# Mutations in a minibinder against the lysine methyltransferase TBRA_LOCUS5846

The target is protein-lysine N-methyltransferase TBRA_LOCUS5846 from Trichogramma.

Target sequence: MENYDDDVPTLSAETLLALQQFYDERNEQIEKFNLDVKNATTEIKFEENWQLSQFWYDETTIRELSQACINACPPGGSIALISCPSLYQATEKIRGDRTVKLFEFDTRFAVFGEDFVKYDYNSPKEISQKHIGAFDVVVCDPPFLSQECLSKTSTTVKLLSKGKIVLCTGAVMNEEAEKCLKVKKCIFEPHHEHNLGNEFWCYANFDFDSCFEGSQQKS

Starting minibinder: SERRRRTAEGLRKMADVVEEFLREGDKKPYSYFIHQFREVGHKYPEVKEYADLAVALFQVAGRITREELVEDFKNVLKFLRRKLRELQ

This is the structural model for those sequences.
Amino acid sequence: MENYDDDVPTLSAETLLALQQFYDERNEQIEKFNLDVKNATTEIKFEENWQLSQFWYDETTIRELSQACINACPPGGSIALISCPSLYQATEKIRGDRTVKLFEFDTRFAVFGEDFVKYDYNSPKEISQKHIGAFDVVVCDPPFLSQECLSKTSTTVKLLSKGKIVLCTGAVMNEEAEKCLKVKKCIFEPHHEHNLGNEFWCYANFDFDSCFEGSQQKS
Amino acid sequence: SERRRRTAEGLRKMADVVEEFLREGDKKPYSYFIHQFREVGHKYPEVKEYADLAVALFQVAGRITREELVEDFKNVLKFLRRKLRELQ
Repeated sequence: MENYDDDVPTLSAETLLALQQFYDERNEQIEKFNLDVKNATTEIKFEENWQLSQFWYDETTIRELSQACINACPPGGSIALISCPSLYQATEKIRGDRTVKLFEFDTRFAVFGEDFVKYDYNSPKEISQKHIGAFDVVVCDPPFLSQECLSKTSTTVKLLSKGKIVLCTGAVMNEEAEKCLKVKKCIFEPHHEHNLGNEFWCYANFDFDSCFEGSQQKS
Repeated sequence: SERRRRTAEGLRKMADVVEEFLREGDKKPYSYFIHQFREVGHKYPEVKEYADLAVALFQVAGRITREELVEDFKNVLKFLRRKLRELQ
């Protein structure tokens, strides 16, 4: 007669042990991350946190998309990356004289210093005045495929942008993407490291496809 | 009430994803189901804790047998159906 019926489903003893091991290992990864930061290691590796809906792009997508964003940005210009932390390190390495800011909820990325801006899409207008209208290129990857999430993210995009907008989200969001941001599907298609079972598209309100370098091998 | 209606719909959507896993889990990658559970928990905050649990089960799937994972999701389904019945 206790409260078992209302609280949780019954899980096996093996599953409960596995969950404990998982949480212990997550703590070890946090300790390794902190040690890498302390030692000033040049390659800090971030694991996906599925509880935050983090799904990383594959290596090809990261390389090509970061280069295209730099090509789209005028010399000395500024790039905002909204909710797409997997792009930051690659973009930073090739940025030249451009400024790159990462707007991100996950505070692990605060290690990027002044380039990191804590951002929650549920508070889309909580944006520092200095960032309003400040970005030549805005790249966003809303964490959910909902009208609500896209609409809230779009509010932030419009506050930050000088004009060029890149959106990466599910193909199912095509109609809402056009309504919110006046973006259209690009030929470029992003891919995740792990298959999510849905088609993912890149959208832009400018000729973004012309910013990509060819990857063709000559015959 | 509206909250009661949203909770019932969230529970139905959760159960739908669990049923799909029990039926087709050997034909689709775990990342597919993880993504579906995350989307349900986002759309229906009333059931987010159940979605979070489902995602955690996949995060530990490599540490238990497939038979154990399937049994866990059968128990989750039974739990979700009971909660739905309680709402009428």

None of these binders has been made or assayed, and all structures and binding effects are computed predictions.

1. Y32T replaces a tyrosine in the binder's helix 2 that only grazes target Asn195, Leu196 and Gly197. In silico, the mutation should not alter affinity. Threonine hydrogen-bonds to the backbone of target Leu196, apparently an even trade for the ring. The starting design remains the parent sequence.

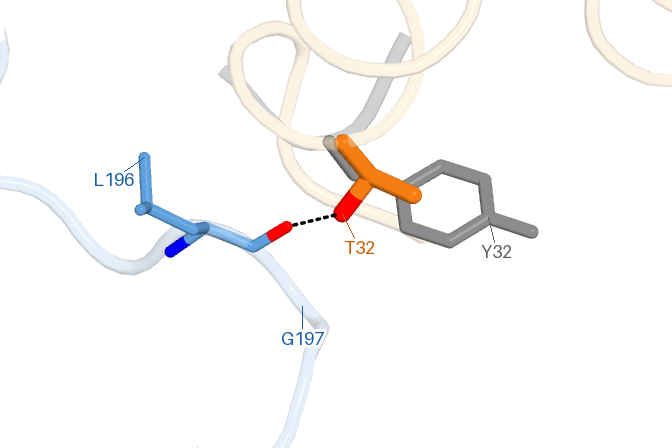
Y32T beside target Leu196 and Gly197, with the old side chain gray, the new one orange and target residues blue. The close-ups each come from a single predicted structure, whose polar contacts are dashed; the description keeps to bonds found in a majority of the models.

2. E86L changes a helix 4 glutamate with no stable target contact. Predicted binding is improved, tentatively, and the mutation is carried forward. Leucine has no stable contact either, so the interface does not explain the gain. Removing a negative charge might help near the target's acidic N-terminus.

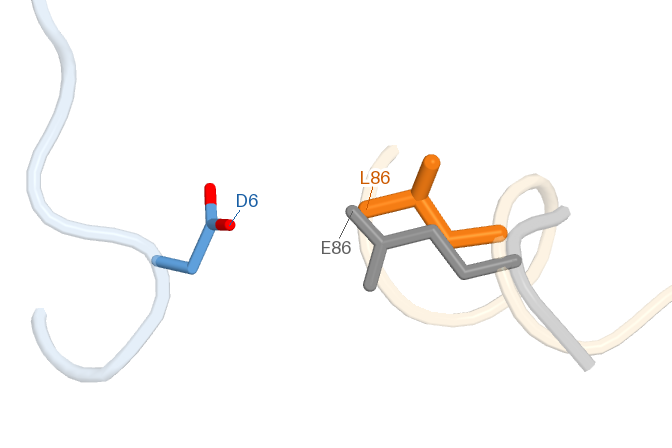
E86L shown with target Asp6.

3. R82M removes a helix 4 arginine that forms a salt bridge with target Asp6. The predicted consequence is weakened binding, so the parent sequence stands. Neutral methionine finds no lasting partner, which suggests that a positive charge is useful facing this acidic segment.

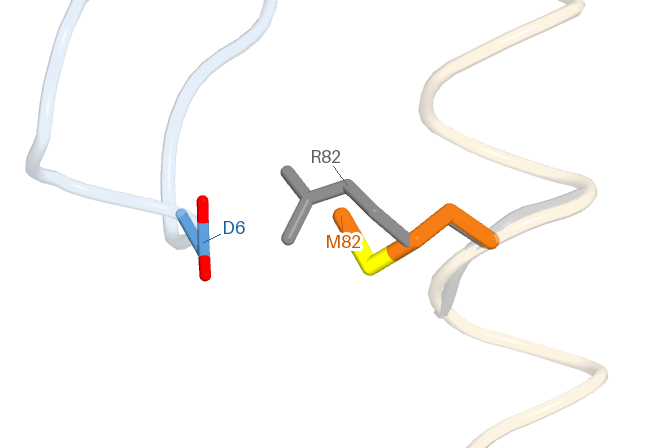
R82M near target Asp6, with the old binder superimposed on the new pose.

4. R38A truncates a helix 2 arginine that lies against target Gln51 and hydrogen-bonds to target Ser53 and the backbones of Trp50 and Gln51. With this mutation, the parent sequence is predicted to be far outperformed, and the variant takes its place. Alanine touches target Phe144, while binder Pro29 and Ser31 make new contacts with target Gly197 and Leu196, respectively. Several contacts disappear, but removing the bulky arginine probably lets the helix settle into a better position.

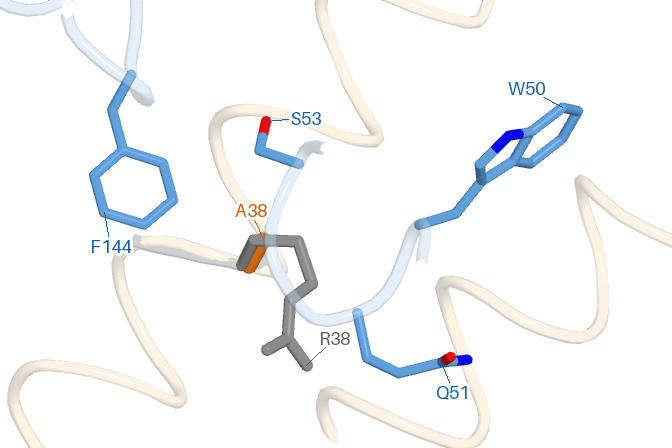
R38A among target Trp50, Gln51, Ser53 and Phe144, with the old binder superimposed on the new pose.

5. A38T enlarges the new alanine, which rests against target Phe144. Judged against the parent sequence, it confers diminished binding in the model and is dropped. Threonine keeps that contact, touches target Gln51 and hydrogen-bonds to target Ser53. However, binder Ser31 and Gln59 lose their hydrogen bonds to target Asn198 and Gln51. Since alanine beats both arginine and threonine, the site seems to reward small size over added polar contacts.

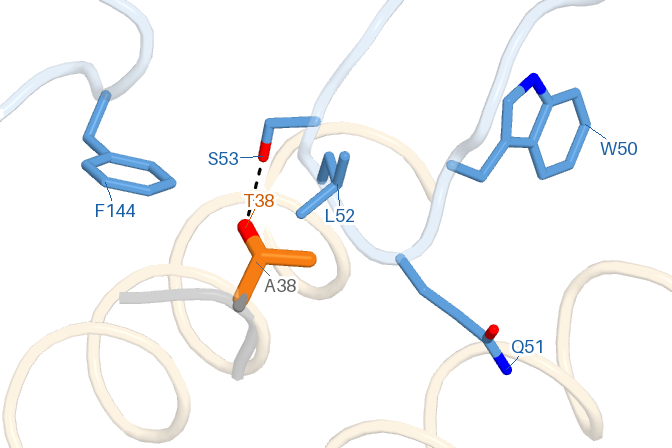
A38T with target Trp50, Gln51, Leu52, Ser53 and Phe144.

6. F79Q replaces a helix 4 phenylalanine lying along target Asp7, Val8 and Pro9. In silico, affinity should be about the same, and the parent sequence is retained. Glutamine still meets target Asp7 and Pro9 and hydrogen-bonds to the Asp6 backbone, while binder Tyr50 bonds to the target's Asp7 backbone. These polar contacts may offset the lost ring.

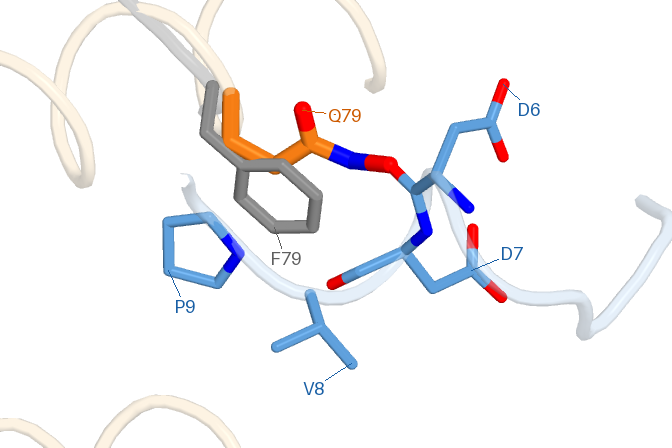
F79Q alongside target Asp6, Asp7, Val8 and Pro9.

7. E39I+F79M changes the same phenylalanine together with a helix 2 glutamate, which touches target Phe144, hydrogen-bonds to target Ser146 and sits near the like-charged target Glu148. Predicted binding is sharply reduced, and the variant is discarded. Met79 preserves the ring's contacts, whereas Ile39 keeps only target Phe144. The lost hydrogen bond is the likelier cause, although this variant alone cannot separate the mutations.

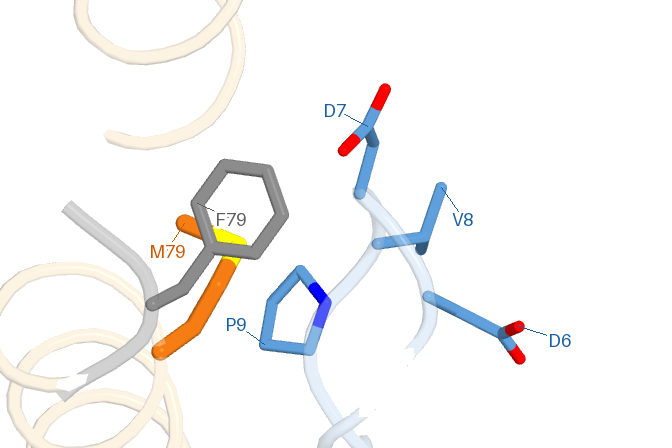
The F79M mutation of this pair, with target Asp6, Asp7, Val8 and Pro9.

8. F58M alters a helix 3 residue that just brushes target Trp50. The expected consequence is preserved binding, leaving the parent sequence in place. Methionine makes no stable target contact, and binder Gln59 loses its hydrogen bond to target Gln51. Position 58 appears peripheral to the interface.

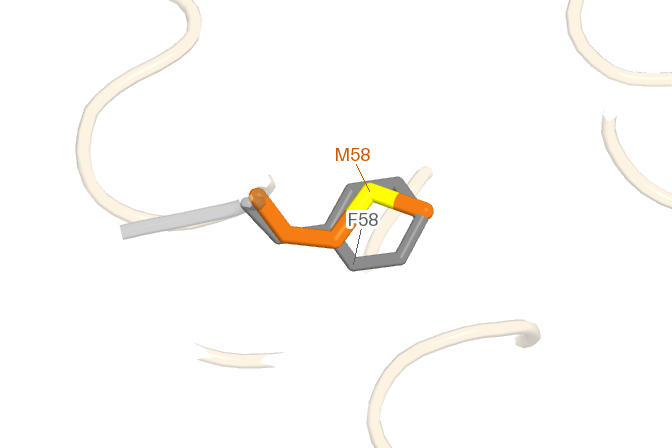
F58M, with no target residue close enough to be drawn.

9. F79M now appears alone, replacing the ring beside target Asp7, Val8 and Pro9. The model has this variant matching the parent sequence, which is kept. Methionine contacts target Asp7 and Pro9, and binder Asn75 adds a contact with target Thr10. Because F79M is tolerated by itself, E39I probably accounts for the large loss in variant 7.

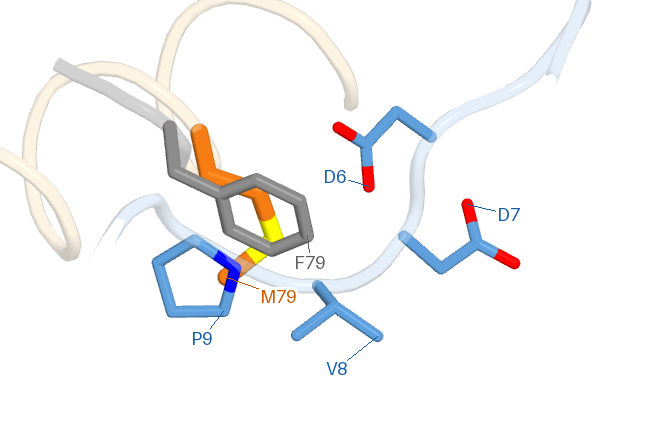
F79M alone, next to target Asp6, Asp7, Val8 and Pro9.

10. Q59L replaces a helix 3 glutamine that lies against target Phe22 and Trp50 and hydrogen-bonds to target Gln51. Judged against the parent sequence, it confers greatly diminished predicted binding and is rejected. Leucine keeps both aromatic contacts but cannot form the hydrogen bond. That bond also disappears without evident cost in variant 8, so leucine's branched shape or lack of polarity may matter too.

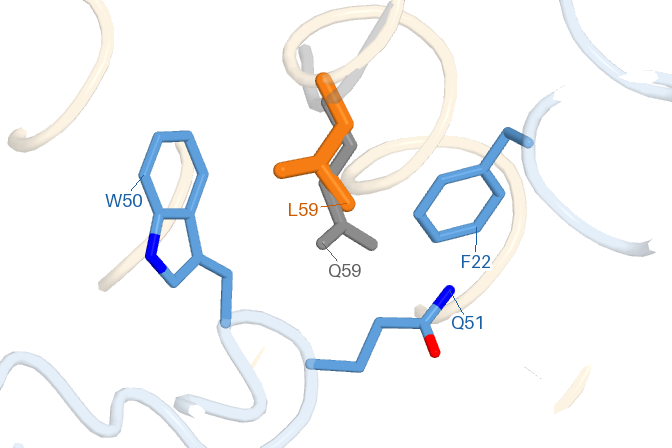
Q59L with target Phe22, Trp50 and Gln51.

11. I34L+I64W changes two binder isoleucines: one in helix 2, against target Trp50 and Phe55, and one in a loop, against target Glu14. In silico, the pair should lower affinity, so neither is kept. Leu34 retains both partners, but Trp64 has no stable contact, and binder Arg63, Glu68 and Asp72 lose contacts with target Ala18, Glu14 and Ser12. The large tryptophan may disturb this edge, though neither mutation is examined alone.

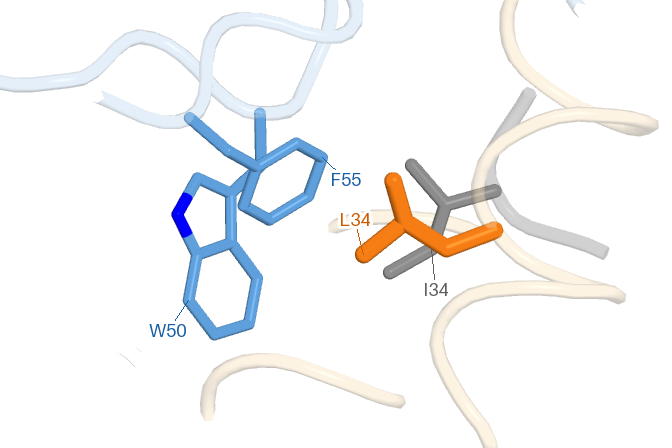
The I34L mutation of this pair, with target Trp50 and Phe55.

12. E39M+H42V changes two helix 2 residues that touch target Phe144. Binder Glu39 also hydrogen-bonds to target Ser146, while binder His42 contacts target Phe105 and Tyr121 and hydrogen-bonds to Asp120 and Asn122. Modelled binding is much reduced, and the parent sequence stays. Met39 touches target Phe144 and Ser146 without a hydrogen bond, and Val42 reaches only Phe144. Hydrophobic replacements seem ill suited to this partly polar patch, but the loss cannot be apportioned between them.

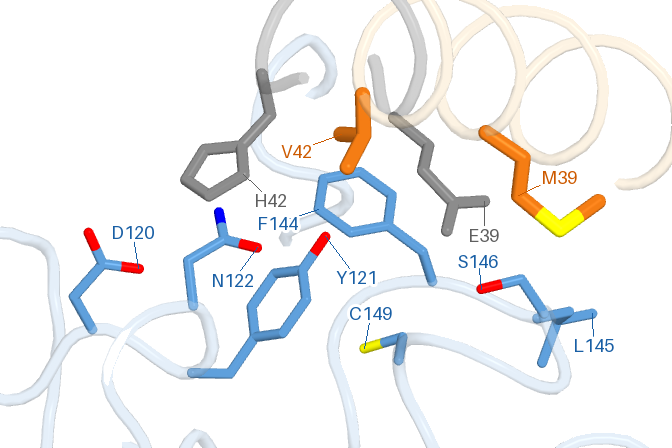
E39M+H42V with target Asp120, Tyr121, Asn122, Phe144, Leu145, Ser146 and Cys149.

13. D72L removes a helix 4 aspartate that touches target Leu11 and Thr15 and hydrogen-bonds to Thr15 and the Ser12 backbone. The predicted consequence is severely weakened binding, and the mutation is discarded. Leucine keeps the packing but neither hydrogen bond. The carboxylate probably satisfies polar groups at the start of a target helix, which a hydrocarbon side chain of similar size cannot do.

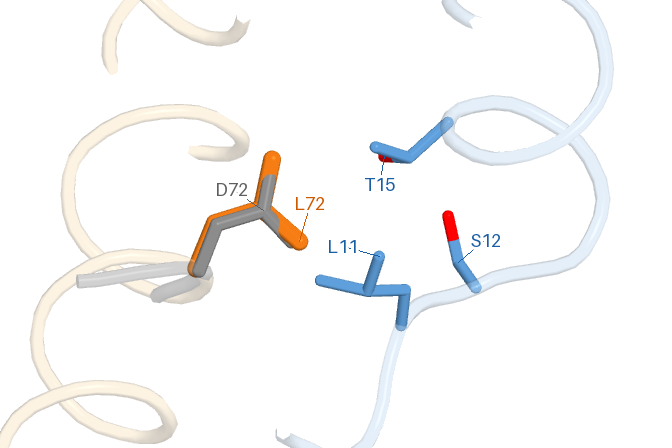
D72L with target Leu11, Ser12 and Thr15.

14. D52P replaces a helix 3 aspartate that rests against target Gln51 and hydrogen-bonds to it through its own backbone. Set against this variant, the parent sequence is predicted to be the better binder and is retained. Proline preserves the backbone bond but not the packing, and binder Gln59 loses its bond to target Gln51. The rigid ring may distort the local helix.

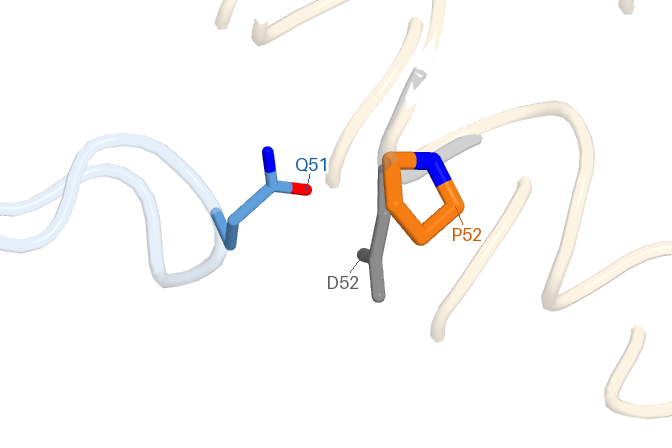
D52P beside target Gln51.

15. K48R+F79I changes a helix 3 lysine that scarcely reaches target Gln51, plus the phenylalanine along target Asp7, Val8 and Pro9. Judged against the parent sequence, the pair confers no clear change in predicted binding and is not adopted. Arg48 has no stable contact, while Ile79 keeps all the ring's partners. This again suggests that position 79 need not be aromatic.

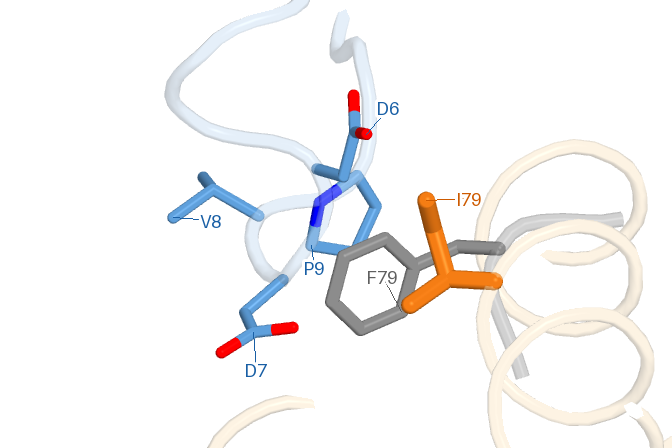
The F79I mutation of this pair, with target Asp6, Asp7, Val8 and Pro9.

16. P29Q replaces a binder loop proline that touches target Gly197 and Asn198. In silico, it should leave affinity essentially unaltered, so the parent sequence continues. Glutamine meets target Leu196 and Gly197 instead, apparently an equivalent fit against this target loop.

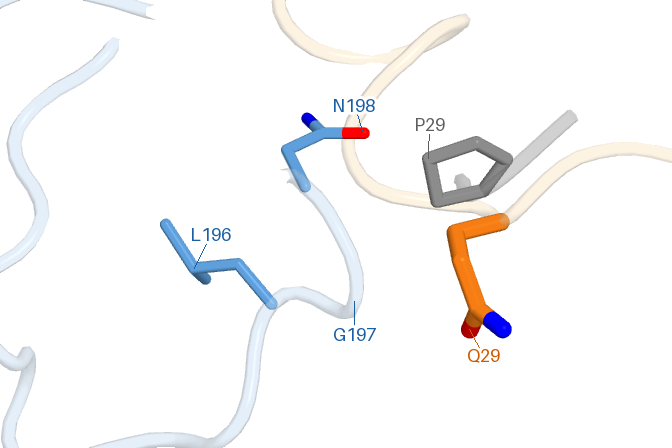
P29Q near target Leu196, Gly197 and Asn198.

17. H35N+L57I changes a helix 3 leucine touching target Leu11 and a helix 2 histidine, which contacts target Phe55 and Leu145 and hydrogen-bonds to Ser53 and the Pro143 backbone. Predicted binding is improved, tentatively, and this variant becomes the parent sequence. Ile57 still meets target Leu11. Asn35 keeps both hydrogen bonds, adds another to the target's Leu145 backbone and now touches Phe144, while binder Ser31 takes up contact with target Phe55. The compact amide may suit this loop better, but neither mutation can be credited alone.

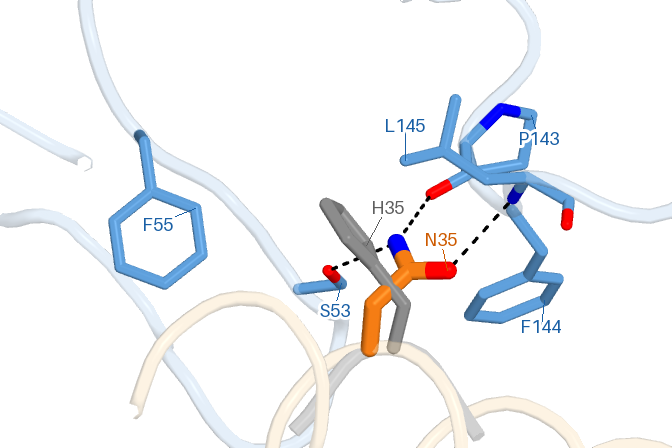
The H35N mutation of this pair, with target Ser53, Phe55, Pro143, Phe144 and Leu145.

18. R63E reverses the charge of a helix 3 arginine that touches target Ala18 and forms a salt bridge with target Glu25. The computed consequence is preserved binding, and the parent sequence is kept. Glutamate retains only the contact with target Ala18, suggesting that the salt bridge contributes little.

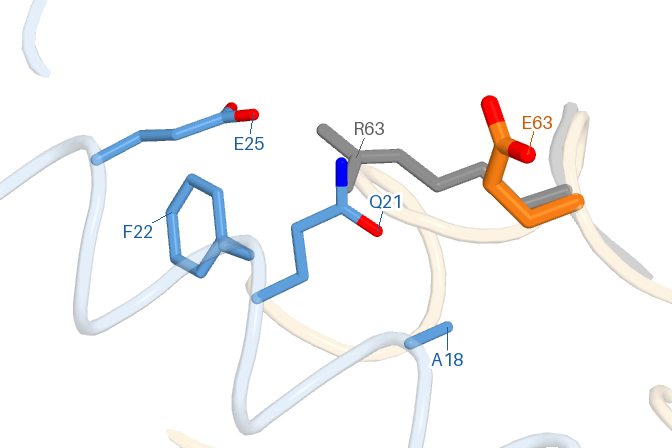
R63E with target Ala18, Gln21, Phe22 and Glu25.

The best design carries H35N+R38A+L57I+E86L. It is predicted to bind far better than the starting minibinder, with a confidently modelled interface.

Final sequence: SERRRRTAEGLRKMADVVEEFLREGDKKPYSYFINQFAEVGHKYPEVKEYADLAVAIFQVAGRITREELVEDFKNVLKFLRRKLRLLQ

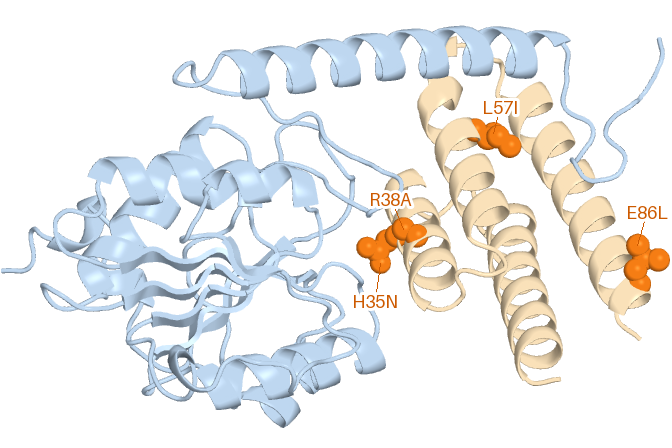
The final complex, with the target pale blue, the binder pale orange and side chains that differ from the start as orange spheres.

On the binder's helix 2, the predictions favor a very small residue at position 38, facing target Ser53 and Phe144, with hydrogen-bonding side chains around it. These are Glu39 for target Ser146 and, on evidence from paired mutations only, Asn35 for the target's Pro143 and Leu145 backbones and His42 for target Asp120.

On helices 3 and 4, they favor Gln59 and Asp52 beside target Gln51, Asp72 at target Ser12 and Thr15, and arginine at position 82 near target Asp6. Leucine is preferred to glutamate at position 86, for reasons the contacts leave open. Binder Ile34, Val55, Ile57 and Val60 supply hydrophobic contacts with target Trp50, Phe55, Leu11 and Phe22, while binder positions 29, 32, 58, 63 and 79 tolerate the replacements tried.

The changes to avoid are added bulk at binder position 38, proline at 52, possibly tryptophan at 64, and above all hydrophobic substitutions at 39, 59 and 72, where packing alone is not predicted to replace the polar side chain.